Target, the BON domain of the uncharacterized protein DR_0888 from Deinococcus radiodurans: FGKSTADRVKDAFKANPVLAPLGLEVQESRGTVKVTGEVARQSQIGLINAVAGGINGVKNIDVSGVTVLQ

Starting design, a minibinder of 79 residues: MSEEEREELNRIRLVAFKLFYEAISKNIDSFSLKSLKELYEEVEEALRKSESKRYSEEHKEILEQVRDVLKKRIEELEQ

Computed backbone of the complex, before any changes:
Amino acid sequence: FGKSTADRVKDAFKANPVLAPLGLEVQESRGTVKVTGEVARQSQIGLINAVAGGINGVKNIDVSGVTVLQ
Amino acid sequence: MSEEEREELNRIRLVAFKLFYEAISKNIDSFSLKSLKELYEEVEEALRKSESKRYSEEHKEILEQVRDVLKKRIEELEQ
Repeated sequence: FGKSTADRVKDAFKANPVLAPLGLEVQESRGTVKVTGEVARQSQIGLINAVAGGINGVKNIDVSGVTVLQ
Repeated sequence: MSEEEREELNRIRLVAFKLFYEAISKNIDSFSLKSLKELYEEVEEALRKSESKRYSEEHKEILEQVRDVLKKRIEELEQ
């Protein structure tokens, strides 16, 4: 049928010019989107929240599985 | 890649770039000054790579709009 909420969020990350290189993984349950992976800078966590929050079906975003690499 | 496949990828990217602009604009007040500066540099890098990435003129215009929103907010916070 249609794409899942997690797939739509992952697609938005993959097409975003800042987030595309990061290879972020996305899981969703009952409107909560969990993102895992690594980012290069703290600002990218804020961007993840902002982009995912704009996707229909996303009620909460959990970025606790995202690590900032230095 | 055929021209038809490239045009389809450009359409899909265009939707994602518009979403990027909306995400930044709607959440502009939530970014710290440090985060704004980091995002500004990342958008500048995307613009520098636009020729190698084969971004359309429309994609580049959206990235410039994102950059302008970030720059305006940085200037507001530095005053």

The site had a largely nonpolar face, formed by target A15, P17, V18, G46, L47, A50 and V51, and a polar edge at target R41, S43 and Q44. The binder laid helix 1 across the nonpolar face using A16, F17, F20, A23, I24 and N27, joined by F31 from the following loop. Its helix 2 met the polar edge through S35, E38, L39 and E42.

All contacts and outcomes here came from evaluating the interface in computer-predicted structures, and none was measured. Every replacement was made in the binder, and each mutant was compared with the baseline, meaning the best design up to that point.

## Mutant 1: R6->Q

R6->Q came out slightly ahead in the prediction and became the baseline. Neither arginine nor glutamine at this helix 1 position made a lasting contact with the target. Elsewhere, binder E42 stopped packing against target R41, although their salt bridge remained. The contacts did not explain the small gain.

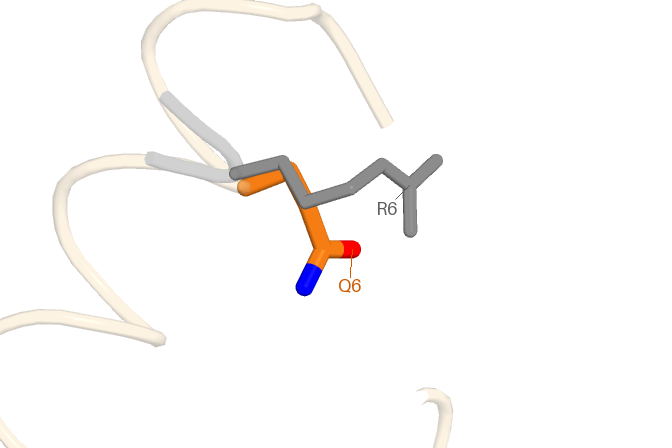
R6->Q is shown with the old side chain in gray and the new one in orange, while target residues, blue in these close-ups, lie too far away to appear. These views use one predicted model apiece and draw its polar contacts as dashes; the text goes by what most predictions agree on, which may be fewer bonds.

## Mutant 2: S35->D and E42->D

Together, S35->D and E42->D were predicted to improve binding, and both were carried forward. These helix 2 positions kept their partners. Binder D35 rested against target S43 as the serine had, and D42, like the glutamate, touched target V18, formed a salt bridge with R41 and hydrogen bonded to Q44.

Aspartate offers the same charge as glutamate on a shorter arm, so it may have held those interactions with less flexibility to give up. An extra acid at position 35 might also have suited an edge bearing target R41. Neither replacement was tested alone, so the gain belonged to the pair.

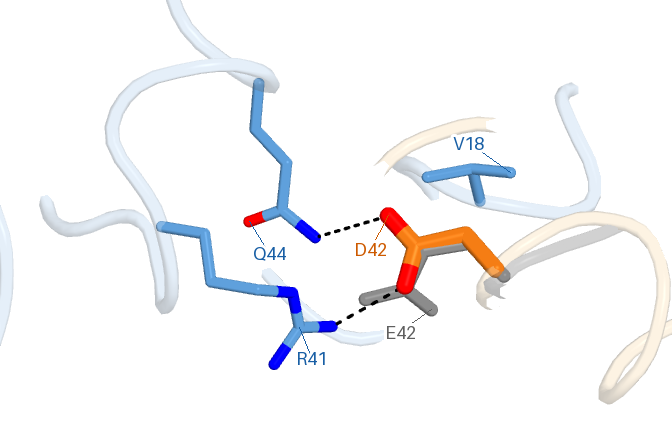
E42->D is shown with target V18, R41 and Q44.

## Mutant 3: F31->S and E38->D

The pair F31->S and E38->D fell far behind in the prediction and was dropped. In the baseline, the binder's loop residue F31 covered target G46 and L47. Binder E38, on helix 2, lay against target R41 and S43 and hydrogen bonded to S43, including its backbone.

The mutant could not be placed reliably on the target, so its contacts were unknown. Serine lacks the ring's nonpolar surface, and aspartate may have been too short for the hydrogen bonds, but the two effects could not be separated.

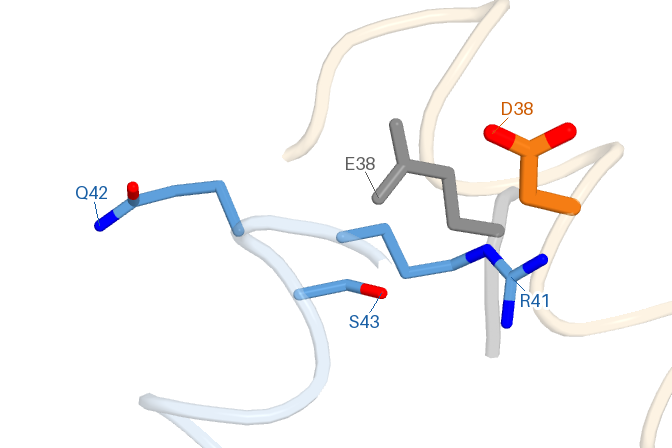
E38->D appears alongside target R41, Q42 and S43.

## Mutant 4: F31->T

On its own, F31->T was predicted to impair binding severely, and the baseline stood. Threonine made no stable contact where the ring had covered target G46 and L47. Binder N27 also lost target A50, binder L39 lost target S43, and binder E38 gave up its hydrogen bond to that serine's backbone. A new contact between binder L19 and target G54 did not compensate.

A helical glycine leaves an open patch where a flat ring can settle. F31 probably used this patch to steady the neighbouring interface, and its loss could have accounted for much of the previous result.

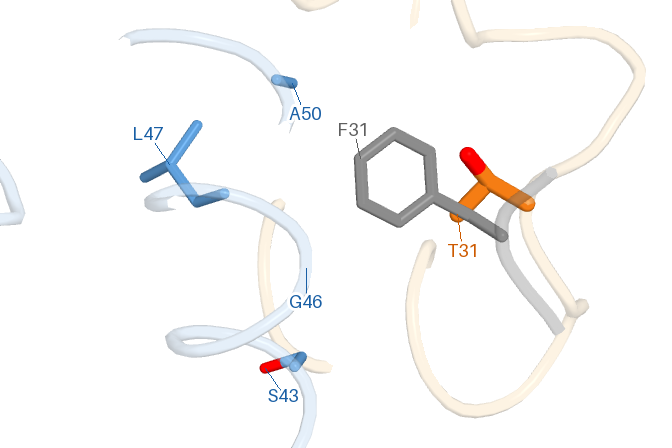
F31->T is drawn with target S43, G46, L47 and A50.

## Mutant 5: Y21->K, D29->Y, H59->Q and K60->V

Combining Y21->K and D29->Y in helix 1 with H59->Q and K60->V in helix 3 left the prediction about level, and the set was not kept. None of these positions engaged the target consistently before or after, which was probably why sizeable changes in charge and shape mattered so little.

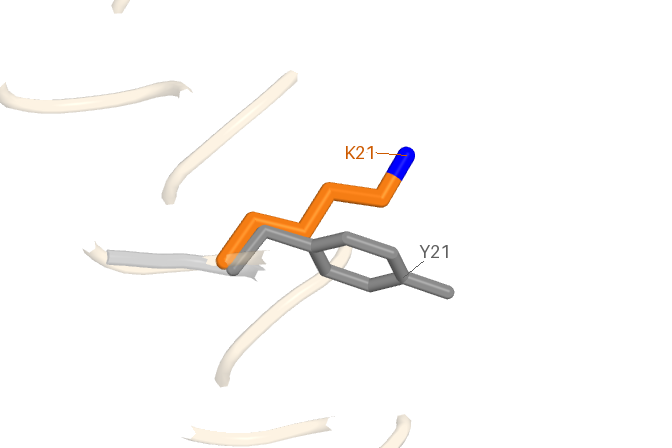
Y21->K is shown with no target residue near enough to draw.

## Mutant 6: L19->V and A23->M

With L19->V and A23->M in helix 1, the design came out far behind in the prediction, so neither was retained. Binder L19 had grazed target I55, whereas the shorter valine had no regular partner. Binder A23 had sat against target A50 and V51, and methionine kept those contacts while also reaching L47.

Meanwhile, binder F20, N27 and F31 lost their contacts with target N16, A50 and G46, respectively. The methionine may have wedged apart surfaces that alanine allowed to meet closely, although the valine could also have contributed.

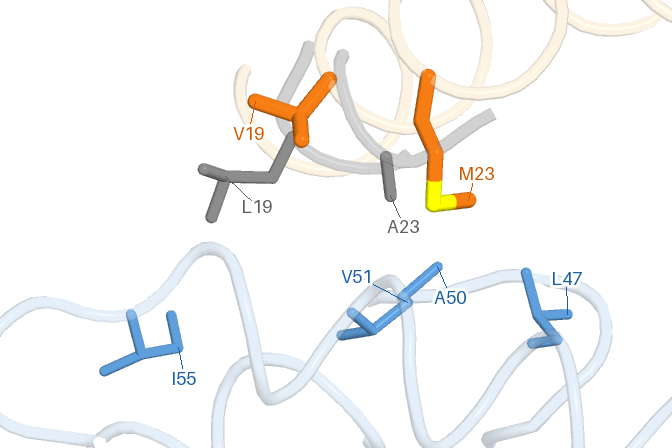
A23->M and L19->V are shown with target L47, A50, V51 and I55.

## Mutant 7: Q6->R

Q6->R, which restored the starting residue, made essentially no difference to predicted binding, and the baseline kept Q6. Again, neither side chain had a settled contact with the target. This suggested that the slight gain in mutant 1 reflected no strong preference for glutamine.

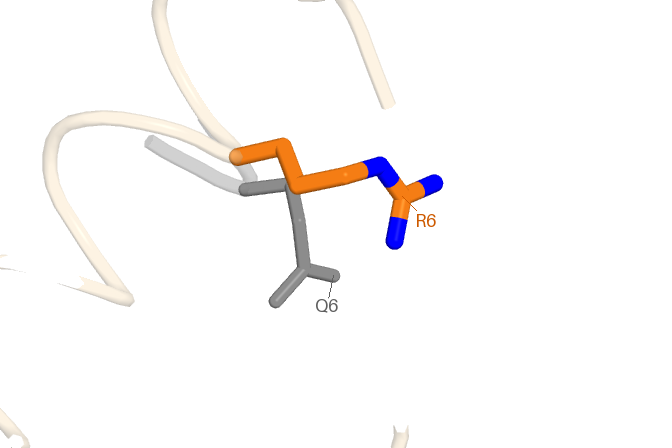
Q6->R is pictured with no target residue in drawing range.

## Mutant 8: L19->I, S56->T, E64->K and D68->E

The set L19->I, S56->T, E64->K and D68->E was predicted to improve binding slightly and became the new baseline. Where leucine had only brushed target I55, binder I19 packed against it. Position 56 in a loop and positions 64 and 68 in helix 3 had no persistent target contact in either form.

Isoleucine is the same size as leucine but branches nearer the backbone, which may have presented its nonpolar surface better while reaching farther than valine. That was a plausible source of the gain, but no mutant isolated it.

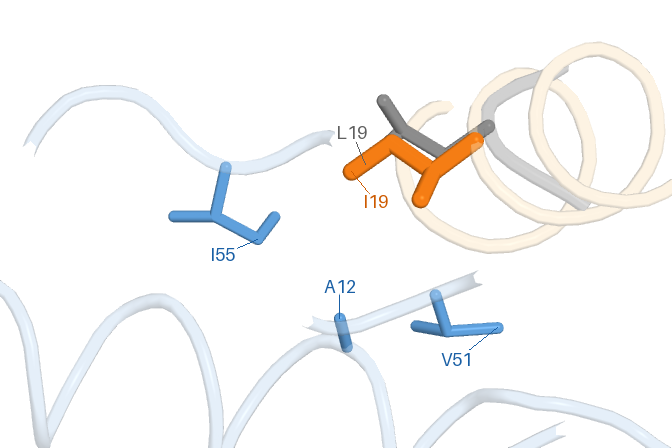
L19->I is seen with target A12, V51 and I55.

## Mutant 9: F20->M and S50->A

F20->M with S50->A finished roughly even with the baseline in the prediction and was not adopted. Binder F20, in helix 1, had spanned target N16, P17, V18 and L47, while methionine reached only P17 and L47. Binder position 50, in helix 2, stayed outside the interface. A long, flexible nonpolar side chain apparently preserved enough of the packing to stand in for the ring.

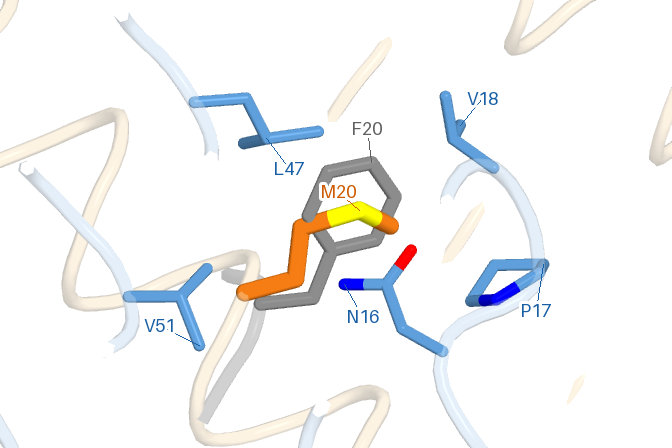
F20->M is shown among target N16, P17, V18, L47 and V51.

## Mutant 10: F17->L, I19->W, D42->Q and Y55->R

Predicted binding was greatly impaired by F17->L, I19->W, D42->Q and Y55->R, and the baseline stayed unchanged. Beforehand, binder F17 had leaned on target P17, which the binder's loop residue Y55 also skimmed. Binder I19 had met target I55, and binder D42 had engaged target V18, R41 and Q44.

No trustworthy arrangement of the complex emerged afterward. Glutamine cannot form the salt bridge, and tryptophan may have been too bulky at position 19, but no single cause could be assigned.

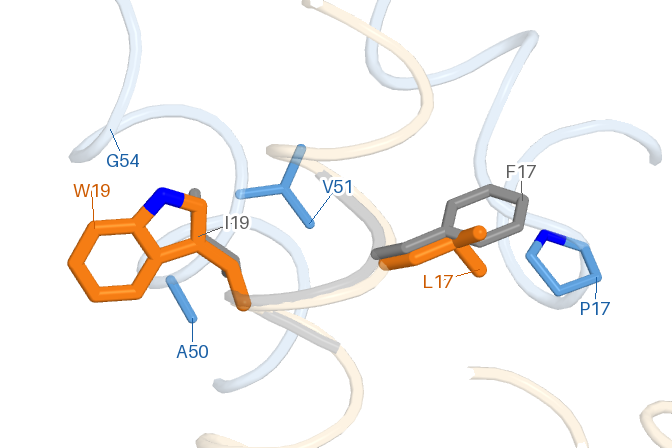
I19->W and F17->L are shown with target P17, A50, V51 and G54, with the old binder superimposed on the new pose.

## Mutant 11: F20->V and D42->M

F20->V plus D42->M landed far behind in the prediction and was set aside. The binder's placement was too uncertain to read new contacts. Valine probably could not stretch from target P17 to L47 as phenylalanine and methionine had. At binder position 42, methionine offered neither a charge for target R41 nor a good hydrogen bonding partner for Q44. Either replacement, or both, could have been responsible.

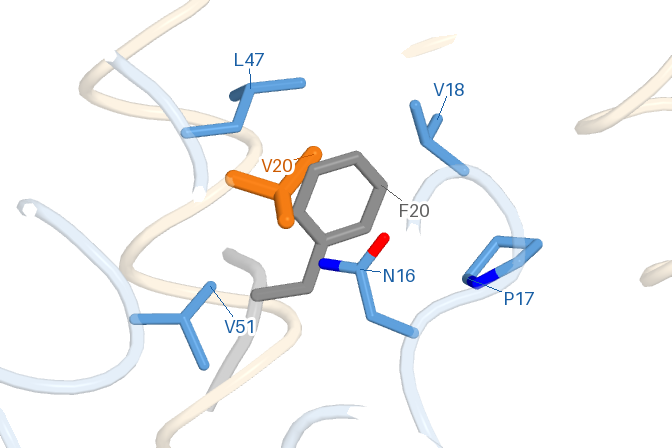
F20->V is drawn beside target N16, P17, V18, L47 and V51.

## Mutant 12: D42->Y

The single replacement D42->Y was predicted to impair binding sharply, so D42 stayed. Tyrosine still touched target V18 and hydrogen bonded to Q44, but the salt bridge to R41 was gone.

Contacts along helix 1 shifted too. Binder I12, A16 and I19 picked up target D11, A12 and V51, respectively, while binder F17, I19 and F20 lost target P17, I55 and V18. The result pointed to the value of a compact acid at position 42, although lost charge and added bulk could both have mattered.

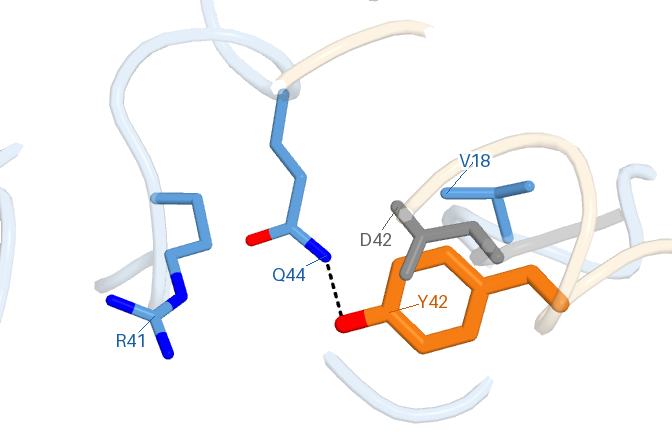
D42->Y appears with target V18, R41 and Q44.

## Mutant 13: I12->F, A23->R, L39->N and A46->L

The mutant carrying I12->F, A23->R, L39->N and A46->L trailed far behind in the prediction and was discarded. In the baseline, binder A23 fitted against target A50 and V51, and binder L39 against target S43 and L47. Binder I12 and A46 made only glancing contact with target A15 and P17, respectively.

The new complex had no dependable geometry. A long, charged arginine in alanine's snug position and a polar asparagine beside target L47 were both plausible problems, though the other replacements could not be cleared.

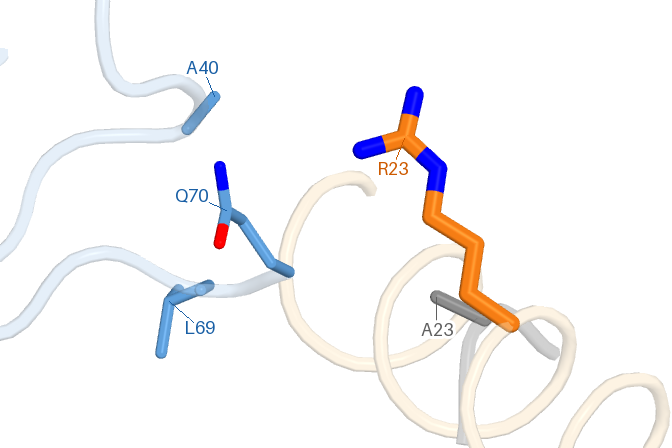
A23->R is shown with target A40, L69 and Q70, with the old binder overlaid on the new pose.

## Mutant 14: R11->K, Y21->K, L47->I and K60->V

The prediction hardly moved with R11->K, Y21->K, L47->I and K60->V, and the baseline was retained. These binder positions, spread over all three helices, held no sustained target contact before or after. Binder I19 lost its packing against target I55 at no evident cost, a reason for caution in crediting that contact for mutant 8.

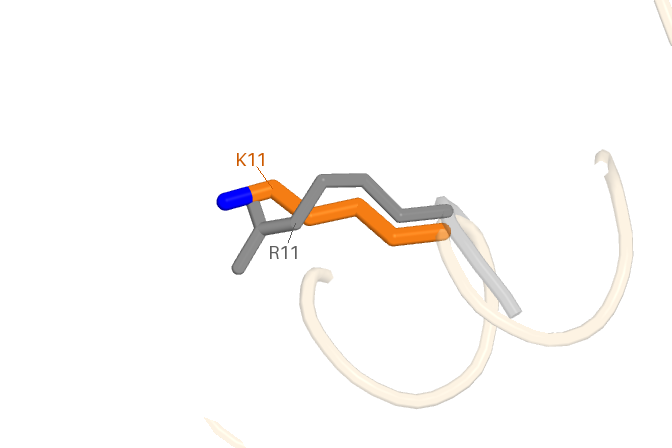
R11->K is shown without target residues, as none lies close enough.

## What the target favored

The best design overall was mutant 8: MSEEEQEELNRIRLVAFKIFYEAISKNIDSFSLKDLKELYEDVEEALRKSESKRYTEEHKEILKQVREVLKKRIEELEQ

It carried R6->Q, L19->I, S35->D, E42->D, S56->T, E64->K and D68->E. It came out far ahead of the start in the prediction, with a confidently modelled interface that also included binder L63 against target P17.

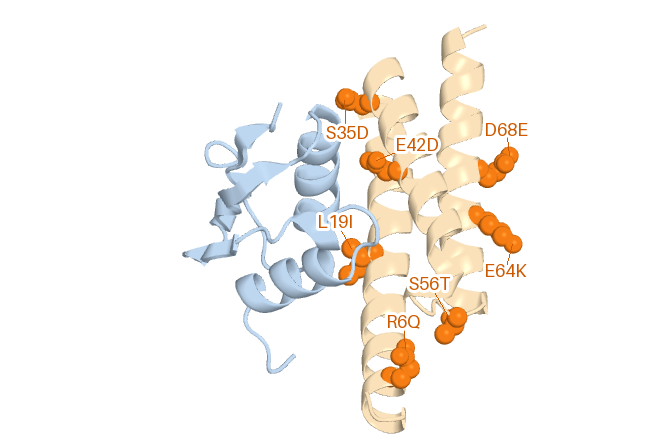
The final complex is shown with the target in pale blue, the binder in pale orange and the side chains that differ from the start as orange spheres.

The clearest evidence, from single replacements, favored phenylalanine at binder position 31, over target G46 and L47, and an acid at binder position 42, paired with target R41. The best design used aspartate there, with binder D35, E38 and L39 gathered around target S43.

Along helix 1, the predictions favored a close nonpolar fit: a small alanine at 23 against target A50 and V51, phenylalanine or methionine at 20 between target P17 and L47, and, tentatively, isoleucine at 19. Binder A16, F17, I24 and N27 completed that face but were never tested individually.

The predictions argued against a small polar residue at binder position 31 and against trading the acid at 42 for a neutral side chain. Less certainly, because the replacements came in groups, they disfavored bulk at 23, valine or tryptophan at 19, valine at 20 and asparagine at 39. Replacements confined to positions outside the interface changed predicted binding little.